User: The target is a YkgJ family cysteine cluster protein from Desulfuromonadia. Where does this 63-residue minibinder sit on it?

Target: MHHHRQQLWQQIVTEVQEHYQNLGQDEKDWLSPKLSAIADLQGRLNDLFVTADGEHHCRACAGGCCHAGHNHMTLVNLLHYVARQQPLPAPDFRQSCPFLGAQGCLLPPSRRPYNCISFNCDIIESCWSDADLKQFYRIESELRRHYLTLARRYAGAAMTGLLLQYARLQGRSFFYLLPATKPKDLCHDDLEF

Starting binder: MSIVEKIRELAKKHSKISARDFKERLEELLLEIKPDDDFDVIVYYNESKGTFKVRIFYFDKEV

The predicted pose of the binder on its target:
């Protein structure tokens, strides 16, 4: 099972690299500022995380909320590496999250999956004032709109993690252009068992 | 049966498995129910309550 995920991940990275290289320059020029805007907004969310002493709290819990992280990475996150010709940290699918290292997440905040950067446990949220909490979700809402812009344009930019999305592409390019549709919103349900 | 009820029934069947294993089975269920929808799932253990918390993200389908 872990060997299959590792093998499938390597194939996905290779195909994304090939598909990206085949993009025309005008499409790359359209995409680049979108990726930069996402990275900047994620940095601002991380600034608020730092005000809650979040790195200390996450070290203390040893990444407890990361324990099921194998399917969070999306095309958008991978593109921060592919578009800049930079190596992605090597995932280890034997771990609870493939990108969890001994010192915490191997991914810088600007390149983390949307769900990882936008989710806060009760410990973190209890550290914020009402004003900081409102500011976090104001920035999160803007970030979500940027992810949705890409998800509506490219078949491969779905919010579903790449290991699951790859099969659903059915051989299409990750950058296959979707037809114009009515806007959708990202919904969530919080459940407790 | 609603999506929430299906997830709750899954949780009853698997009350003693890891969060990772539960997430995998939940992802399989979501693909069966909403095969064309985008989704992501966060599963974590709430130590203060002794329960699993699950956040499910998905797009609404256009009508």

Reply: The binder's second strand pairs with the target's C-terminal strand, Cys187 to Phe193. Its first strand lies by target Asn115 and Phe119, and its second helix meets the target loop from His67 to His72. All structures here are computed, and each outcome is deduced from a model's assessment of the interface, with nothing measured.

User: What do Val41Leu and Phe59Leu do? Binder Val41, in the first strand, grazes target His72 and Asn115, while loop residue Phe59 rests against Leu148, Met159 and Leu186.

Reply: They bring a large predicted gain, and this variant becomes the current lead. The backbones of Leu41 and Leu59 hydrogen-bond to target Thr160 and Arg152, respectively. These bonds may seat the binder better, though neither substitution can be credited alone.

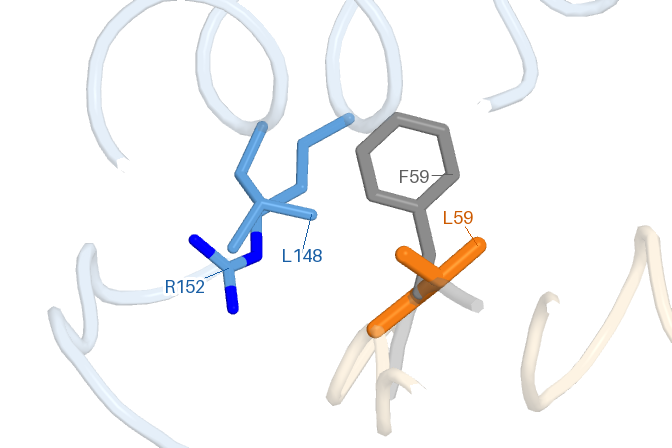
Phe59Leu beside target Leu148 and Arg152, with the old side chain gray, the new one orange and target residues blue. Only one of the repeated predictions is pictured each time, with dashes for its possible hydrogen bonds; the text follows the consensus of the predictions, so the two can differ.

User: What about Val4Met with Phe52Trp? Val4, in the first helix, touches target Leu191, and Phe52, in the second strand, pairs with and leans on target Phe193.

Reply: Predicted binding is greatly reduced. Met4 still touches Leu191, but Trp52 keeps only the backbone pairing, and the binder shifts. The indole may be too bulky here, although Met4 could contribute.

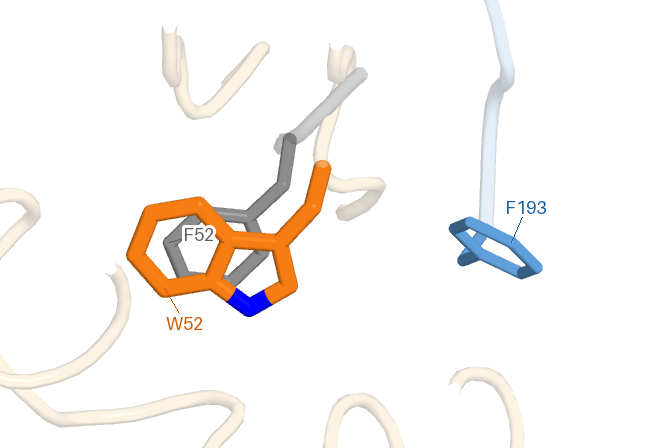
Phe52Trp beside target Phe193.

User: And Tyr44Trp with Phe52Ile? Tyr44, in the first strand, contacts target Asn115 and Phe119 and hydrogen-bonds to Ser118, while Phe52 meets Phe193.

Reply: This variant outperforms the current lead in silico and replaces it. Trp44 keeps those contacts and adds a hydrogen bond to the Asn115 backbone, while Ile52 preserves both pairing and packing with Phe193. The added bond may help, but the two effects cannot be separated.

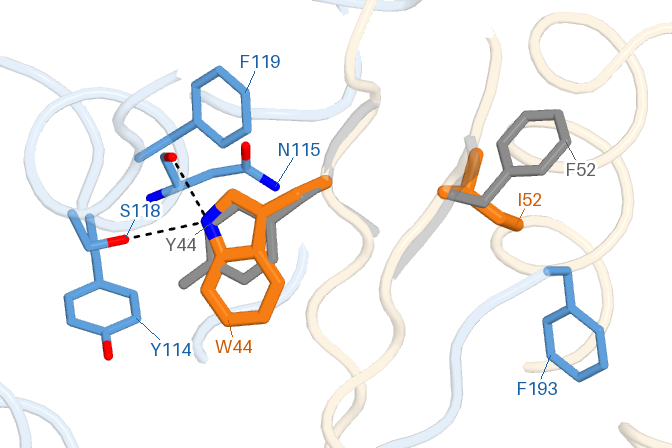
Tyr44Trp and Phe52Ile with target Tyr114, Asn115, Ser118, Phe119 and Phe193.

User: How do Ala11Val and Phe57Leu fare? Ala11, in the first helix, touches target Phe193, and Phe57, in the second strand, nestles among target Arg144, Leu148, Met159 and Leu186.

Reply: They cause a large predicted loss. Val11 still meets Phe193, but Leu57 only skims its neighbors, and the first helix loses target Leu191. Leucine probably underfills the ring's space, though crowding by Val11 is also possible.

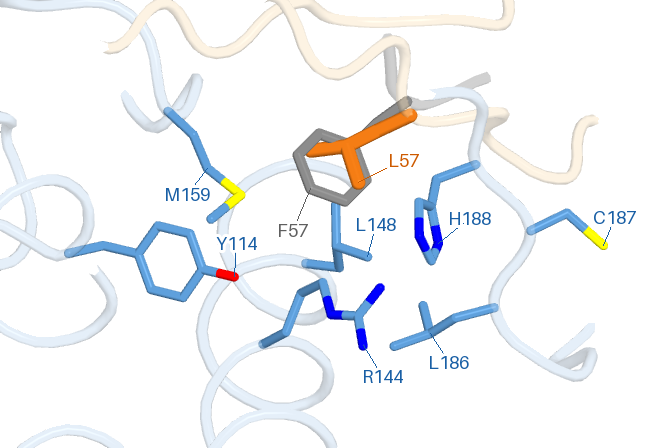
Phe57Leu among target Arg144, Leu148, Met159 and Leu186.

User: What of Val54Phe? In the second strand, Val54 pairs with target Leu191 and lies against Phe193.

Reply: It is predicted to destabilize the complex considerably. Phe54 retains both interactions, but binder Val4 and Ile7 lose Leu191, suggesting that the ring displaces the first helix.

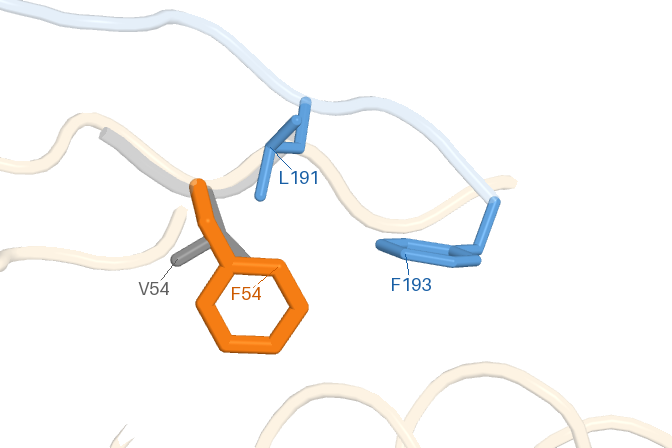
Val54Phe beside target Leu191 and Phe193.

User: Binder Arg20, in the second helix, touches and hydrogen-bonds to target His67. What does Arg20Val do?

Reply: Predicted binding is essentially unchanged, so the current lead stays. Val20 touches His67 without the hydrogen bonds, which suggests they are dispensable.

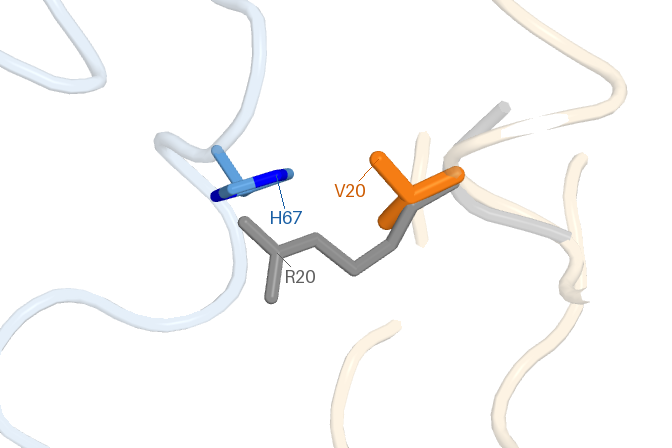
Arg20Val beside target His67.

User: And Lys23Arg with Val54Thr? Lys23, in the second helix, touches target Ala68 and hydrogen-bonds to His72, while Val54 meets Leu191 and Phe193.

Reply: The pair underperforms badly in silico. Arg23 instead contacts target His70 and approaches the like-charged Arg5, while Thr54 keeps its pairing but loses Phe193. Charge repulsion and lost hydrophobic contact are both plausible causes.

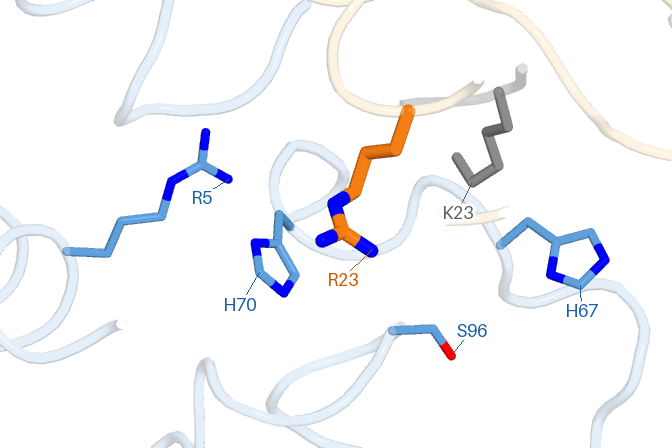
Lys23Arg near target Arg5, His67, His70 and Ser96.

User: What happens with Arg20Gln, at the position touching target His67?

Reply: There is a large predicted loss. Gln20 finds no lasting partner on the target. Since valine is tolerated, contact with His67 seems to matter more than positive charge.

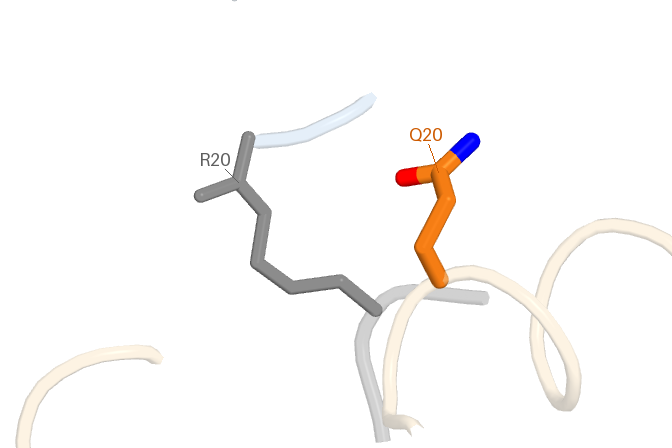
Arg20Gln, with no target residue close enough to draw.

User: What about Val63Asn? This terminal binder residue has no consistent target contact.

Reply: Predicted binding stays about level, and the substitution is not kept. Asn63 is equally unengaged, which probably explains the indifference.

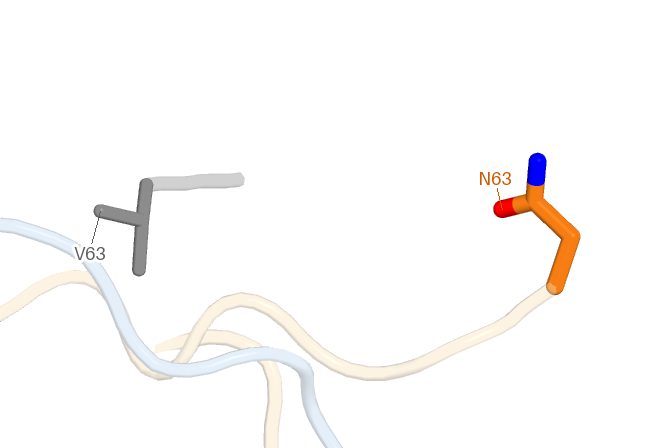
Val63Asn, with no target residue within drawing range.

User: And Val43Ala? In the first strand, Val43 hydrogen-bonds through its backbone to target Asn115.

Reply: It is predicted to stabilize the complex and joins the current lead. Ala43 makes the same bond, while binder Asp37 gains a salt bridge to target Arg172, and binder Leu30 a backbone hydrogen bond to target Arg168. The local contacts do not explain the gain; perhaps the smaller side chain lets the binder settle differently.

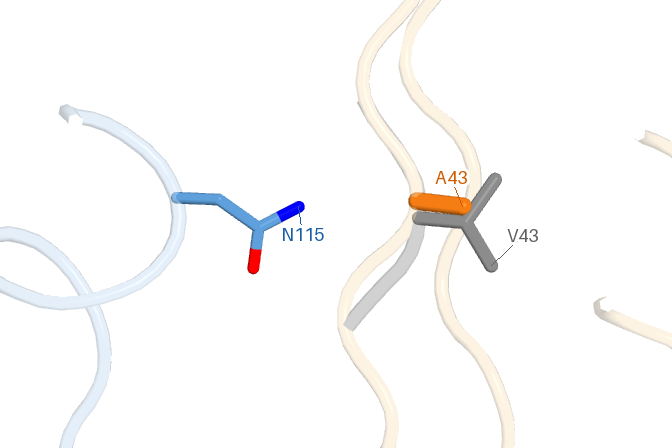
Val43Ala beside target Asn115.

User: How about Lys23Phe with Ile42Thr? Lys23 now hydrogen-bonds to target His72 and the Ala68 backbone, and Ile42, in the first strand, touches target Tyr114, Asn115 and Met159.

Reply: Predicted binding is sharply reduced. Phe23 touches Ala68 but makes neither bond. Thr42 hydrogen-bonds to Asn115 while giving up Tyr114 and Met159. Either loss could be responsible.

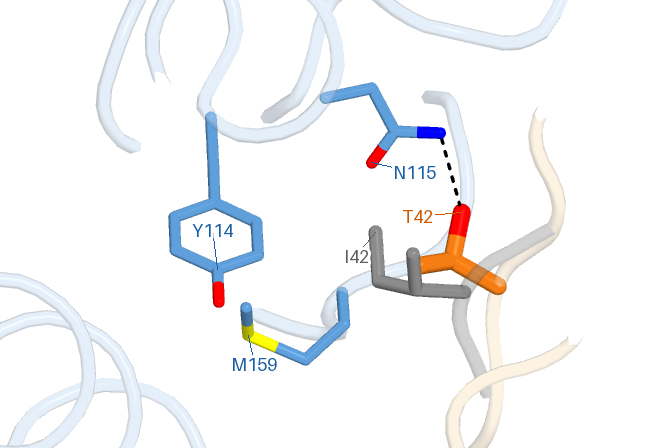
Ile42Thr with target Tyr114, Asn115 and Met159.

User: Suppose Lys23Phe comes with Glu47Pro instead? Glu47, in the loop between the binder's strands, touches target Gly64 and Cys65.

Reply: That variant underperforms in silico. Pro47 adds contact with target Cys61, while Phe23 lies against His67 and Ala68. The extra contact apparently cannot make up for lysine's hydrogen bonds.

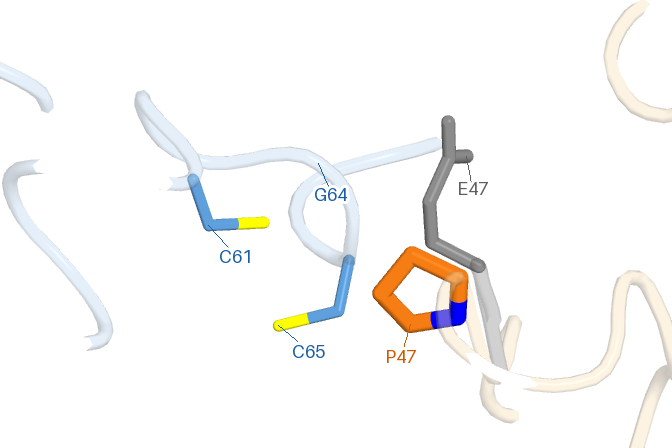
Glu47Pro near target Cys61, Gly64 and Cys65.

User: What does Lys23Phe do alone, replacing the lysine bonded to target Ala68 and His72?

Reply: It produces a large predicted loss. The ring again meets His67 and Ala68, and the first helix loses target Asp189 and Leu191. This target loop seems to need lysine's hydrogen-bond donor. By comparison, Pro47 may soften the loss in the previous variant.

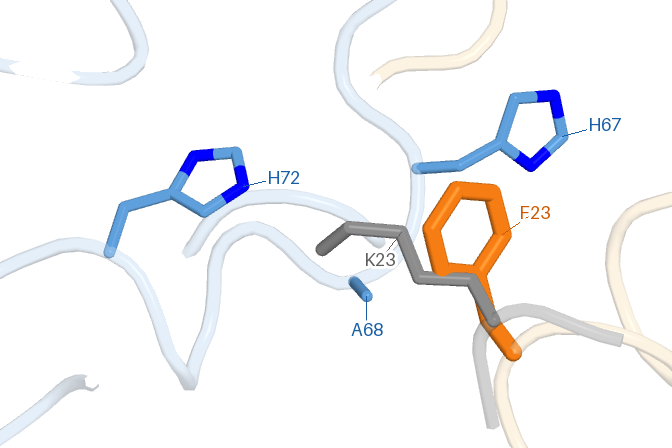
Lys23Phe beside target His67, Ala68 and His72.

User: And Lys23Phe with Pro35Ala? Pro35, in the loop before the first strand, rests on target Arg168 and Gln170.

Reply: The pair is predicted to destabilize the complex strongly. Phe23 again lacks the hydrogen bonds, and Ala35 merely brushes Gln170. Lys23Phe could account for the result, leaving alanine's effect unclear.

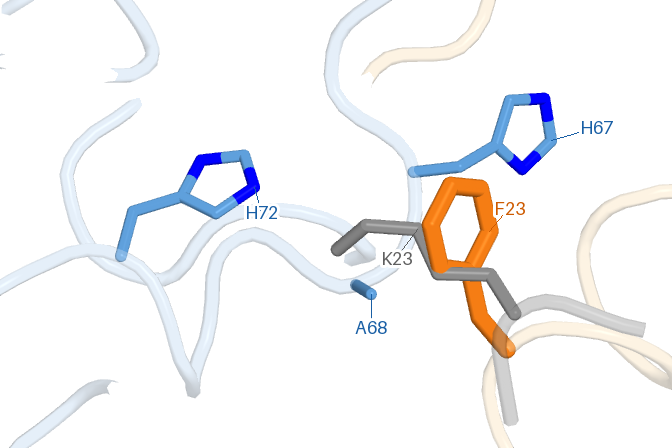
Lys23Phe in this double variant, with target His67, Ala68 and His72.

User: What about Lys61Arg? Lys61, in the binder's tail, has no regular target partner.

Reply: Predicted binding is about unchanged, and the current lead stands. Arg61 hydrogen-bonds to the backbones of target Arg152 and Pro179 and touches Leu178, Pro179 and Thr181. Binder Asp40 and Leu41 lose hydrogen bonds to target Thr160, possibly canceling any benefit.

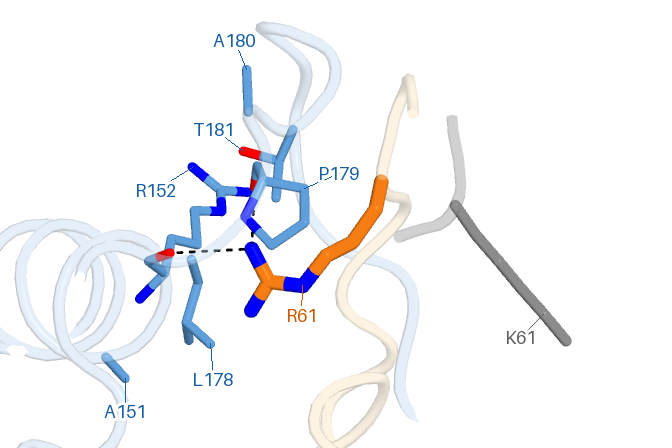
Lys61Arg near target Arg152, Leu178, Pro179 and Thr181.

User: Which design is best overall?

Reply: The one carrying Val41Leu, Val43Ala, Tyr44Trp, Phe52Ile and Phe59Leu. It far outperforms the start in silico, with a confidently modeled interface.

Final binder: MSIVEKIRELAKKHSKISARDFKERLEELLLEIKPDDDFDLIAWYNESKGTIKVRIFYLDKEV

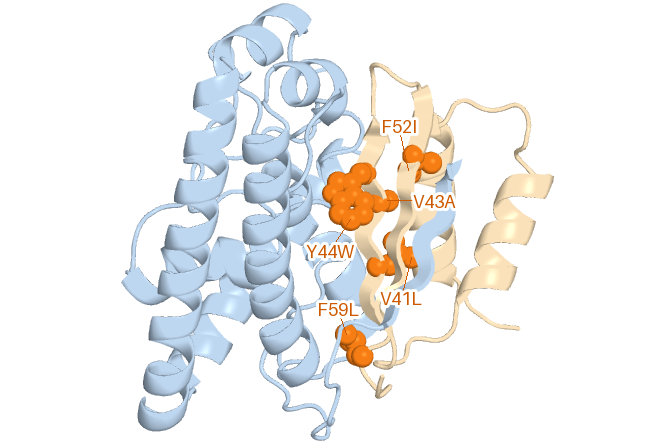
The final complex, with the target pale blue, the binder pale orange and the substituted side chains as orange spheres.

User: What does this target want from a binder?

Reply: The predictions favor backbone pairing from binder positions 52, 54, 56 and 58 to the target's C-terminal strand. Compact hydrophobic side chains at 52 and 54 suit target Phe193, with binder Val4 and Ile7 covering target Leu191. They also favor Lys23 donating hydrogen bonds to target Ala68 and His72, a residue at 20 that touches target His67, and a small alanine at 43.

Binder Leu41, Ile42, Trp44, Ile52, Phe57 and Leu59 belong to the favored pattern too, though the evidence comes only from paired substitutions. The clearest things to avoid are phenylalanine at 23 or 54 and glutamine at 20, while the tail substitutions at 61 and 63 offer no predicted gain.